The target is a GSKIP domain-containing protein from Bdelloidea.

Target sequence: MNERSGEQGDFLAEAQLAINDVGDGIVAEKNLSKRLNNPDDMSTGYINIKSNSNKEYCIELSLKGYRIVGYHFDDNNQPSNIYYESLQALLTNESKSYVNSFAESLQQKLFATKHQLEQDQDNDDDDDDDKDHNSNSDKQNKE

Starting antibody Fv, each chain numbered sequentially: VH: EVQLVESGGGLVQPGGSLRLSCAASGFTFSSSVMSWVRQAPGKGLEWVSLIYDDGSANYADSVKGRFIISRDNSKNTLYLQMNSLRAEDTAVYYCARVAFLFSLSVWGQGTTVTVSS VL: DIQLTQSPSFLSASVGDRVTITCRASQGNGTPVAWYQQKPGKAPKLLIYGNTKLQSGVPSRFSGSGSGTEFKLTISSLQPEDFATYYCQQVNDDDRLTFGQGTRLEIK

Predicted structure:
């Protein structure tokens, strides 16, 4: 019973861990579906994601991995046949808004690190680490 | 504690039948996907079969039509009915719980089946 | 069906060595790999799932990598208890499992 509670959390626990690994600023909303999840049935887990462009996804977690099952919160009526091994892989492939928000978050972290190093050191800030700058700037500006 | 305990192995003649059991404890068996994996002496692991919580099942080609996986959720027990046994079915048979991405997270100790004239 | 080929099939190494075992799938379908350790007379033990995810209770010296058709298990500093046989495993499109042939790791 006690291991069942920890094991019962395998897909719910995996889903919660996956949600926790998505930074709050990278999506507008993330939660476990209260309507679709059944705490007595560990065979599936359901995740709601709202992107920063306000697109919604309902995502099923199962033995097969993560897949989109709907395009509104708590909607499992449009299951995809495409599975991903992680929530991040799914969002990277299915949400341009997620990719853009993730890239902006990374640039912000690199800027903060550079700023901290400049406060601690005199010199030699190589702040040109912008290969994403060349490849993504047009799309980021159009979003 | 999560445990799986196999039983029912033994010596059987070619063409015979044997039923293996796997007693499960420490987790909700009725919602779990379960599998059998075997290992011939001195050889590697070979997947045999799996069964979903709803009773649907998949089999390796080498055993399809001869082996039947089943479950009794009221007894927390997984079964493997082995019919028309052959010498190449000689192995240690493990039961396992199937977890995320079809990983086998929990294994029993195994039970030995010997098919010999 | 996918066939998994491990290399090497046999490896001799010393305590403290870094060891890498490769698993190659005959075709890629995006399906991740799991890795298992088996000691003589014992059941296998799950080490890695989803290519890179460390199973609970497994030492951090074990790591997994790879995608597509090539996957690797790395032990960063070999310990005496790591001498065992290692297997990779994948699932195909019909929810059927396949194991590699195994890699036996022995003390030098």
């Amino acid at each position: 019973m006690n291991e069942r509670s920890g094991e019962q959390g395998d897909f719910l626990a995996e889903a919660q861990l996956a949600i926790n690994d998505v930074g709050d600023g990278i999506v507008a909303e993330k939660n476990l579906s209260k309507r679709l999840n059944n705490p007595d049935d560990m065979s599936t887990g359901y995740i709601n994601i709202k992107s920063n462009s306000n697109k919604e996804y309902c995502i099923e977690l199962s033995l097969k991995g993560y897949r989109i099952v709907g395009y509104h919160f708590d909607d499992n009526n449009q299951p995809s046949n495409i599975y991903y091994e992680s929530l991040q892989a799914l969002l990277t492939n299915e949400s341009k808004s997620y990719v853009n928000s993730f890239a902006e978050s990374l640039q912000q972290k690199l800027f903060a690190t550079k700023h901290q190093l400049e406060q601690d050191q005199d010199n030699d800030d190589d702040d040109d680490d912008d290969k994403d700058h060349n490849s993504n700037s047009d799309k980021q500006n159009k979003e | 504690e999560v445990q799986l305990v196999e039983s029912g192995g033994g010596l059987v003649q070619p063409g015979g039948s044997l039923r293996l059991s796997c007693a499960a404890s420490g987790f909700t068996f009725s919602s779990s996907v379960m599998s059998w994996v075997r290992q011939a002496p001195g050889k590697g692991l070979e997947w045999v079969s799996l069964i979903y919580d709803d009773g649907s099942a998949n089999y390796a080609d080498s055993v399809k039509g001869r082996f039947i996986i089943s479950r009794d959720n009221s007894k927390n027990t997984l079964y493997l009915q082995m019919n028309s046994l052959r010498a190449e079915d000689t192995a240690v048979y493990y039961c396992a719980r199937v977890a995320f991405l079809f990983s086998l997270s929990v294994w029993g100790q195994g039970t030995t089946v010997t098919v010999s004239s | 069906d996918i066939q998994l080929t491990q290399s090497p099939s046999f490896l001799s190494a010393s305590v403290g060595d870094r060891v890498t075992i490769t698993c190659r799938a005959s075709q890629g379908n995006g399906t991740p790999v799991a890795w298992y350790q088996q000691k003589p007379g014992k059941a296998p033990k799950l080490l890695i799932y989803g290519n890179t995810k460390l199973q609970s209770g497994v030492p951090s010296r074990f790591s997994g990598s790879g995608s597509g058709t090539e996957f690797k298990l790395t032990i960063s500093s070999l310990q005496p208890e790591d001498f065992a046989t290692y297997y990779c495993q994948q699932v195909n499109d019909d929810d059927r499992l396949t194991f590699g042939q195994g890699t036996r790791l022995e003390i030098k």

Nothing here was measured: the structures and all changes in binding are a model's predictions.

The first mutant is H:Phe27Tyr + H:Phe100Trp (H: and L: mark the antibody's heavy and light chains, and unprefixed residues are the target's). H:Phe27, in CDR-H1, has no consistent target contact, while H:Phe100, in CDR-H3, rests against Phe11, Leu61, Gly65 and Tyr66. Predicted binding is essentially unchanged, so the starting design remains the running best. The tyrosine only grazes Glu7. The tryptophan keeps Phe11, Leu61 and Tyr66, trades Gly65 for Leu63, and hydrogen-bonds to the backbone of Ser62. As the antibody shifts, L:Pro32 meets Tyr83, Tyr84 and Glu85, but H:Val98 leaves Leu63. This hydrophobic patch seems able to take a larger ring, with gains and losses perhaps cancelling.

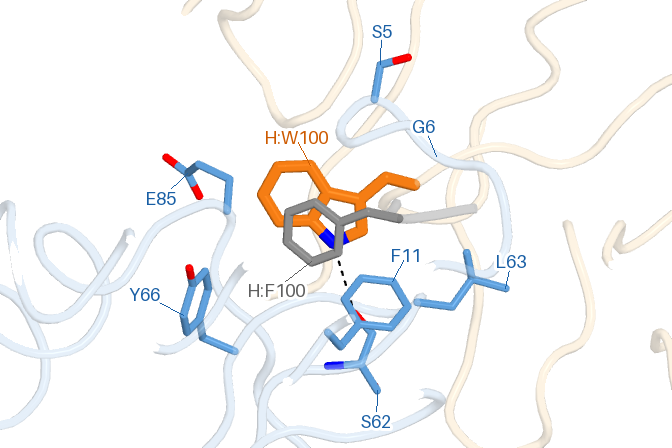
H:Phe100Trp near Phe11, Ser62, Leu63 and Tyr66, with the old side chain gray, the new one orange and target residues blue. These views use one predicted model apiece and draw its polar contacts as dashes; only those that persist from model to model count as bonds in the text.

Next comes H:Phe100Ile + H:Phe102Leu, which replaces the ring at that patch and another CDR-H3 ring lying against Leu63 and Lys64. Predicted binding is far weaker, and the pair is dropped. The model cannot place this antibody with confidence, leaving no new contacts to read. Smaller, branched side chains may fail to cover the same surface, but neither edit can be blamed individually.

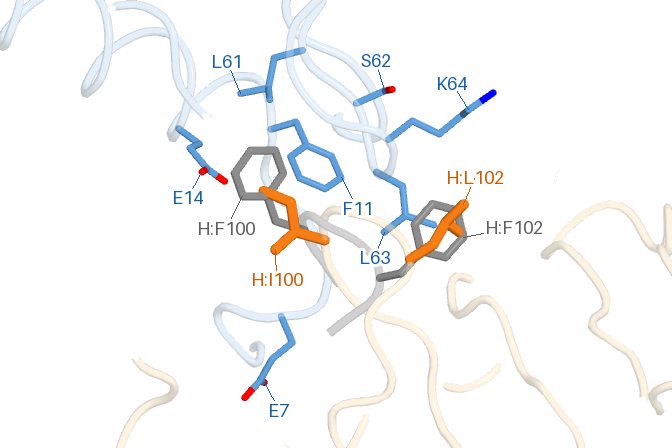
H:Phe100Ile + H:Phe102Leu with Phe11, Leu61, Leu63 and Lys64.

H:Phe102Met changes only the ring that touches Leu63 and Lys64. It is predicted to boost binding greatly and becomes the running best. Methionine keeps both neighbours and adds a backbone-to-backbone hydrogen bond with Leu63. The pose adjusts, bringing H:Phe100 onto Leu63 and L:Pro32 onto Tyr83 and Tyr84. A flexible, unbranched side chain probably lets the loop settle where a rigid ring does not.

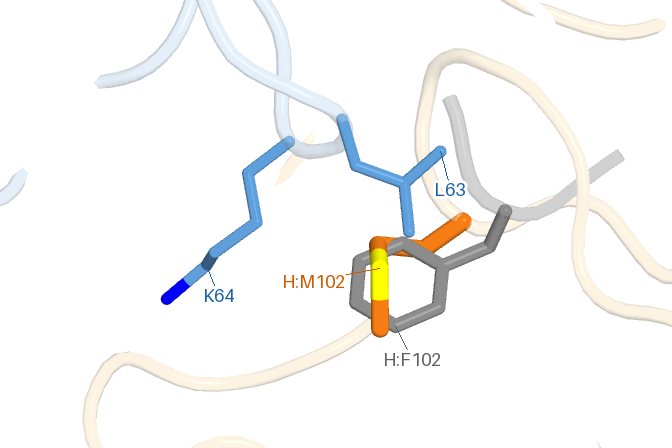
H:Phe102Met beside Leu63 and Lys64.

In H:Ser31Thr + L:Asp93Asn, the CDR-H1 serine starts out brushing Gln8, and the CDR-L3 aspartate lies against Asn81 and hydrogen-bonds to it. Predicted binding is about the same, and neither edit is kept. Threonine still just brushes Gln8, while asparagine stays against Asn81 without the hydrogen bond. That bond appears to be worth little, plausibly because water can satisfy the same polar groups.

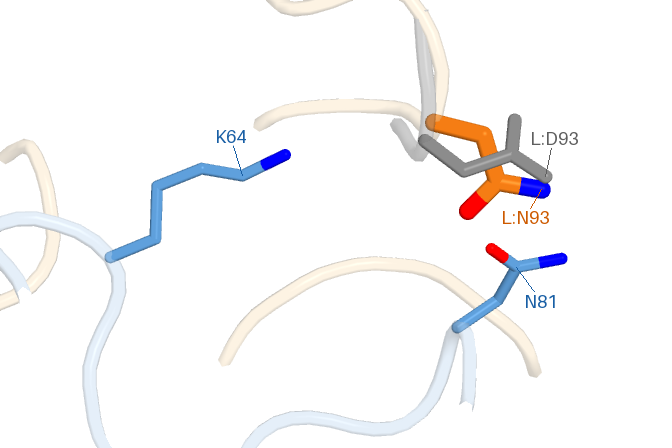
L:Asp93Asn near Lys64 and Asn81.

H:Ala99Gly removes a methyl group from a CDR-H3 residue in marginal contact with Leu63. Predicted binding is reduced, so alanine stays. Glycine makes the same faint contact, which leaves the loss unexplained. One possibility is that its freer backbone loosens the loop just before H:Phe100.

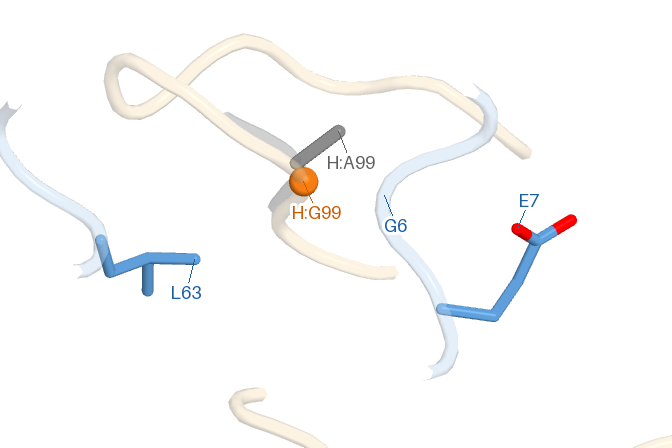
H:Ala99Gly with Gly6, Glu7 and Leu63.

H:Ser105Asp puts a negative charge late in CDR-H3, where the serine has no lasting contact with the target. This leaves predicted binding unchanged and is not carried forward. The aspartate finds no partner either, and probably sits too far from the interface to matter.

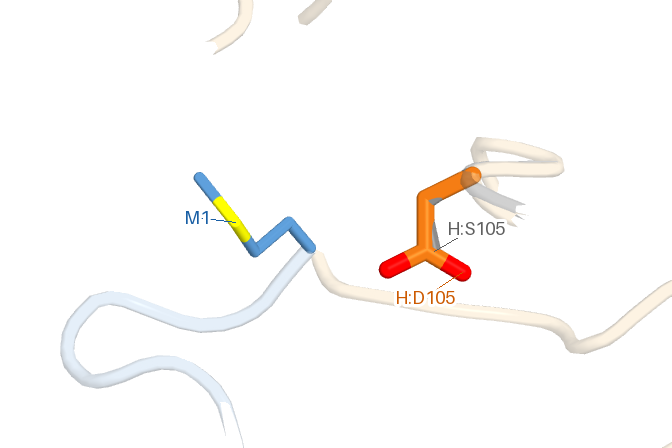
H:Ser105Asp with the target's Met1.

The mutant H:Phe100Trp + L:Gly50Glu alters the ring now touching Phe11, Leu61, Leu63 and Gly65, along with a CDR-L2 glycine that skims Glu85. It is predicted to diminish binding sharply and is discarded. No reliable pose emerges. Placing a glutamate next to Glu85 could cause both crowding and charge repulsion, and the earlier tolerance of tryptophan makes this the likelier cause. However, the tryptophan now has H:Met102 nearby, so it cannot be cleared.

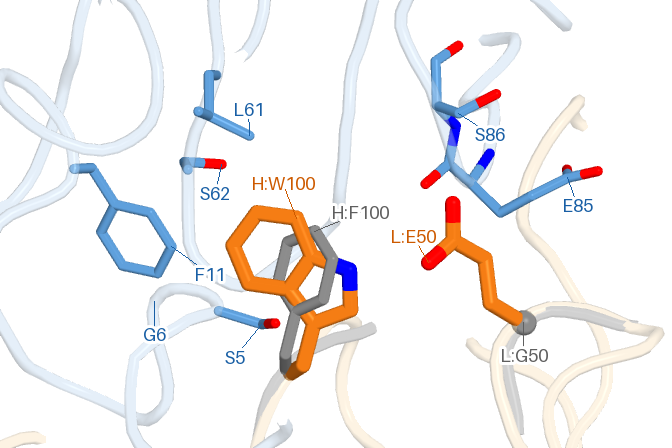
H:Phe100Trp + L:Gly50Glu, overlaid on the running best's pose, with Phe11, Leu61, Ser62 and Glu85.

L:Thr31Gln lengthens a CDR-L1 residue that sits against Lys64 and Tyr83. Predicted binding is weaker, and threonine is retained. Glutamine keeps Tyr83 but loses Lys64, and neighbouring L:Pro32 comes away from Tyr83, Tyr84 and Glu85. A new salt bridge from H:Arg97 to Glu3 does not make up the difference. The compact threonine seems to let CDR-L1 lie close along the target.

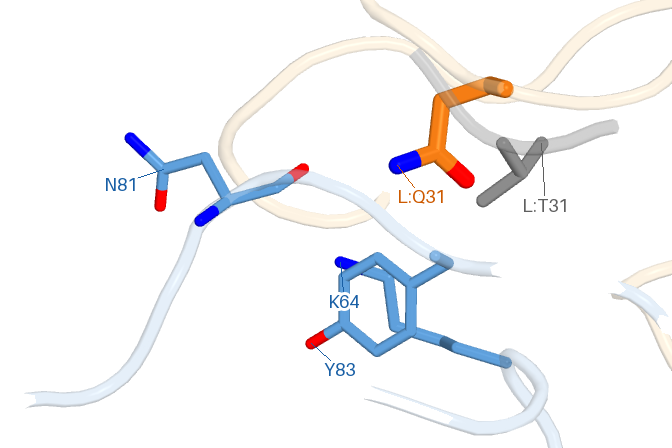
L:Thr31Gln among Lys64, Asn81 and Tyr83.

L:Asn29Ser + L:Gly30Arg edits the same loop, where the asparagine only just reaches Asn81 and the glycine only just reaches Tyr83. Predicted binding is improved, and both edits join H:Phe102Met in the running best. Serine makes no persistent contact, but arginine lies along Asn81 and Ile82, and its backbone hydrogen-bonds to that of Tyr83. Elsewhere, H:Phe100 regains Tyr66 and L:Asp93 loses its hold on Asn81. The surface covered by the long arginine side chain is a plausible source of the gain, although the two edits are not separated here.

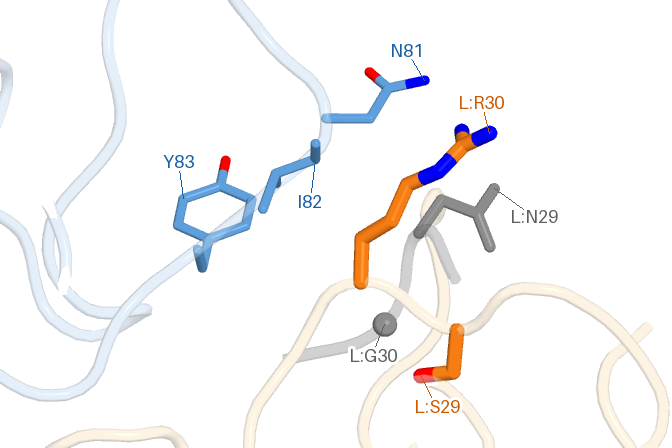
L:Asn29Ser + L:Gly30Arg alongside Asn81, Ile82 and Tyr83.

H:Met102Phe returns the original ring to the position where methionine contacts Leu63 and Lys64. Predicted binding is much reduced, so methionine stays. Phenylalanine touches the same residues, but the pose moves: L:Arg30 loses its backbone bond to Tyr83, and L:Thr31 and L:Pro32 also part from that tyrosine. H:Arg97 gains a hydrogen bond to the Glu7 backbone, evidently too little to compensate. The shape of this side chain appears to govern whether both antibody chains can seat at once.

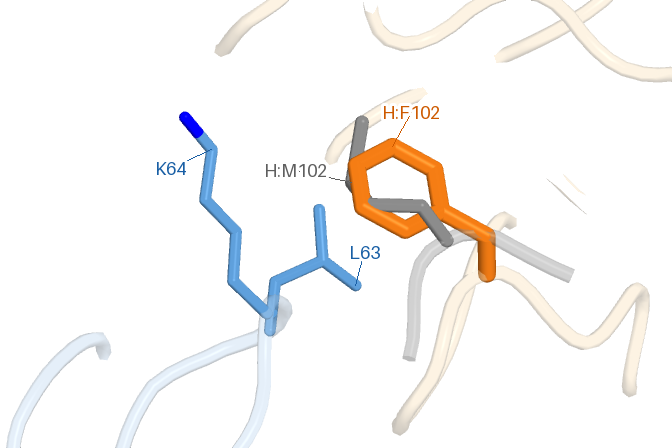
H:Met102Phe next to Leu63 and Lys64.

With L:Arg30Gly + L:Thr31Ile, the outgoing residues are the arginine that spans Asn81 to Tyr83 and the threonine that rests on Tyr83. The pair is predicted to diminish binding and is set aside. Glycine preserves the backbone bond to Tyr83 but gives up the packing against Asn81 and Ile82, while isoleucine hardly reaches Tyr83. The backbone bond therefore needs no arginine, and lost side-chain packing at either position could explain the decline.

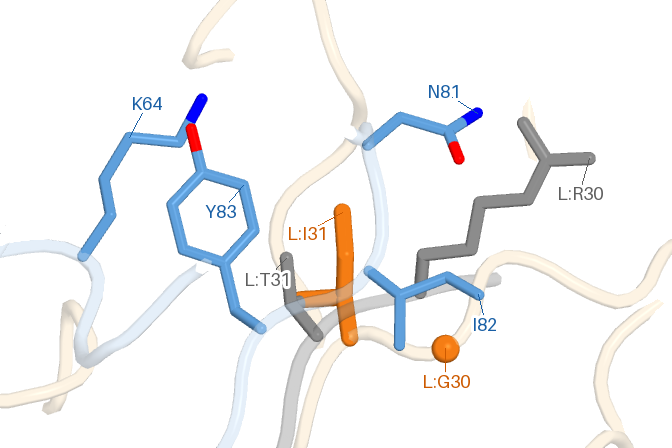
L:Arg30Gly + L:Thr31Ile with Lys64, Asn81, Ile82 and Tyr83.

L:Leu54Asp swaps a hydrophobic residue for an acidic one at a CDR-L2 position that has no regular target contact. The predicted effect on binding is negligible, and leucine is kept. Aspartate also stays clear of the target, and a new contact between H:Arg97 and Gly6 brings no evident benefit.

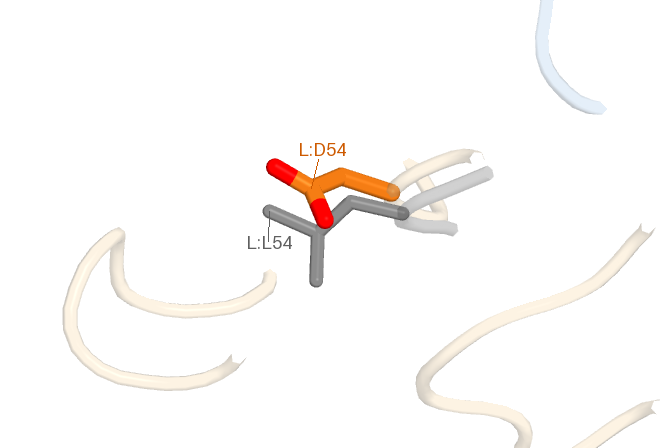
L:Leu54Asp, with no target residue close enough to draw.

H:Ser103Lys adds a positive charge to CDR-H3, replacing a serine that does not consistently touch the target. Predicted binding is stronger, and the lysine enters the running best. It makes no stable contact of its own, though L:Arg30 gains a backbone hydrogen bond with Asn81. Local contacts do not account for the improvement. Long-range attraction to this acidic target or a subtle change in loop shape might contribute.

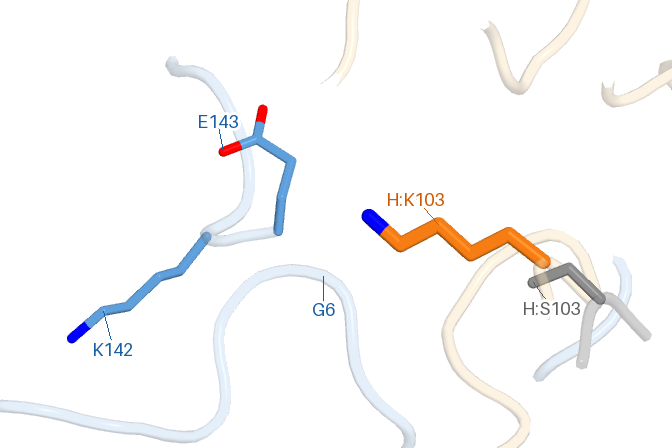
H:Ser103Lys with Gly6, Lys142 and Glu143.

L:Asp93Ile makes a hydrophobic substitution for the CDR-L3 aspartate, which by now only grazes Lys64 and Asn81. Predicted binding is effectively unchanged, and the edit is not adopted. Isoleucine holds no steady contact. As the asparagine suggested earlier, this position seems to contribute little.

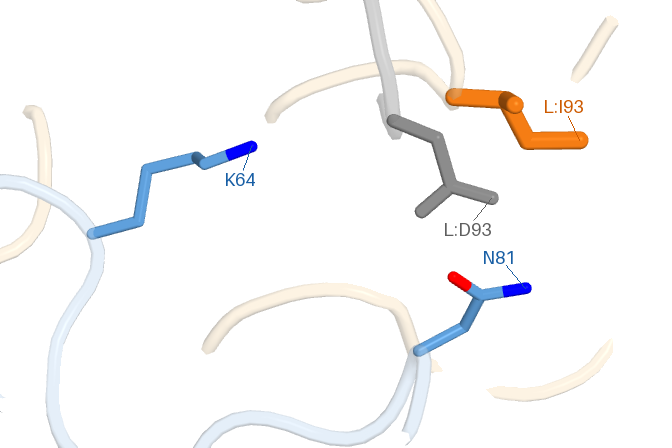
L:Asp93Ile near Lys64 and Asn81.

The best design overall carries H:Phe102Met + H:Ser103Lys + L:Asn29Ser + L:Gly30Arg. Its interface is modelled with confidence, and its predicted binding is far stronger than that of the start.

Final sequence: VH: EVQLVESGGGLVQPGGSLRLSCAASGFTFSSSVMSWVRQAPGKGLEWVSLIYDDGSANYADSVKGRFIISRDNSKNTLYLQMNSLRAEDTAVYYCARVAFLMKLSVWGQGTTVTVSS VL: DIQLTQSPSFLSASVGDRVTITCRASQGSRTPVAWYQQKPGKAPKLLIYGNTKLQSGVPSRFSGSGSGTEFKLTISSLQPEDFATYYCQQVNDDDRLTFGQGTRLEIK

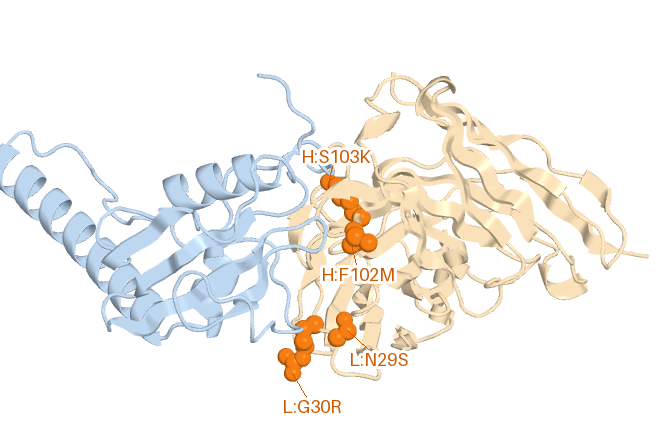
The whole final complex, with the target pale blue, the antibody pale orange and the side chains that differ from the start as orange spheres.

The predictions favor a binder that grips the target's Leu61 to Tyr66 segment with CDR-H3 while laying CDR-L1 along Asn81 to Glu85. In the heavy chain, they favor an aromatic ring at H:100 for the patch formed by Phe11, Leu61, Leu63, Gly65 and Tyr66, with phenylalanine sufficient, and a flexible methionine at H:102 against Leu63 and Lys64. Leu63 is central: H:Val33 also rests on it, and the backbones of H:Leu101 and H:Met102 hydrogen-bond to it. Alanine at H:99 and lysine at H:103 are preferred, apparently for indirect reasons.

In the light chain, the favored arrangement is a long arginine at L:30, so far paired with L:Ser29, followed by compact L:Thr31 and L:Pro32 against Tyr83. Salt bridges from H:Arg97 to Glu7 and from L:Asp95 to Lys64 appear in both the starting and final models, though neither residue is varied. The edits tried at H:105, L:54 and L:93 make little predicted difference.

The predictions argue against phenylalanine at H:102, glycine at H:99 and glutamine at L:31. With less certainty, because these edits come in pairs, they also disfavor branched aliphatic residues in place of the CDR-H3 rings, isoleucine at L:31, and an acidic side chain at L:50 beside Glu85.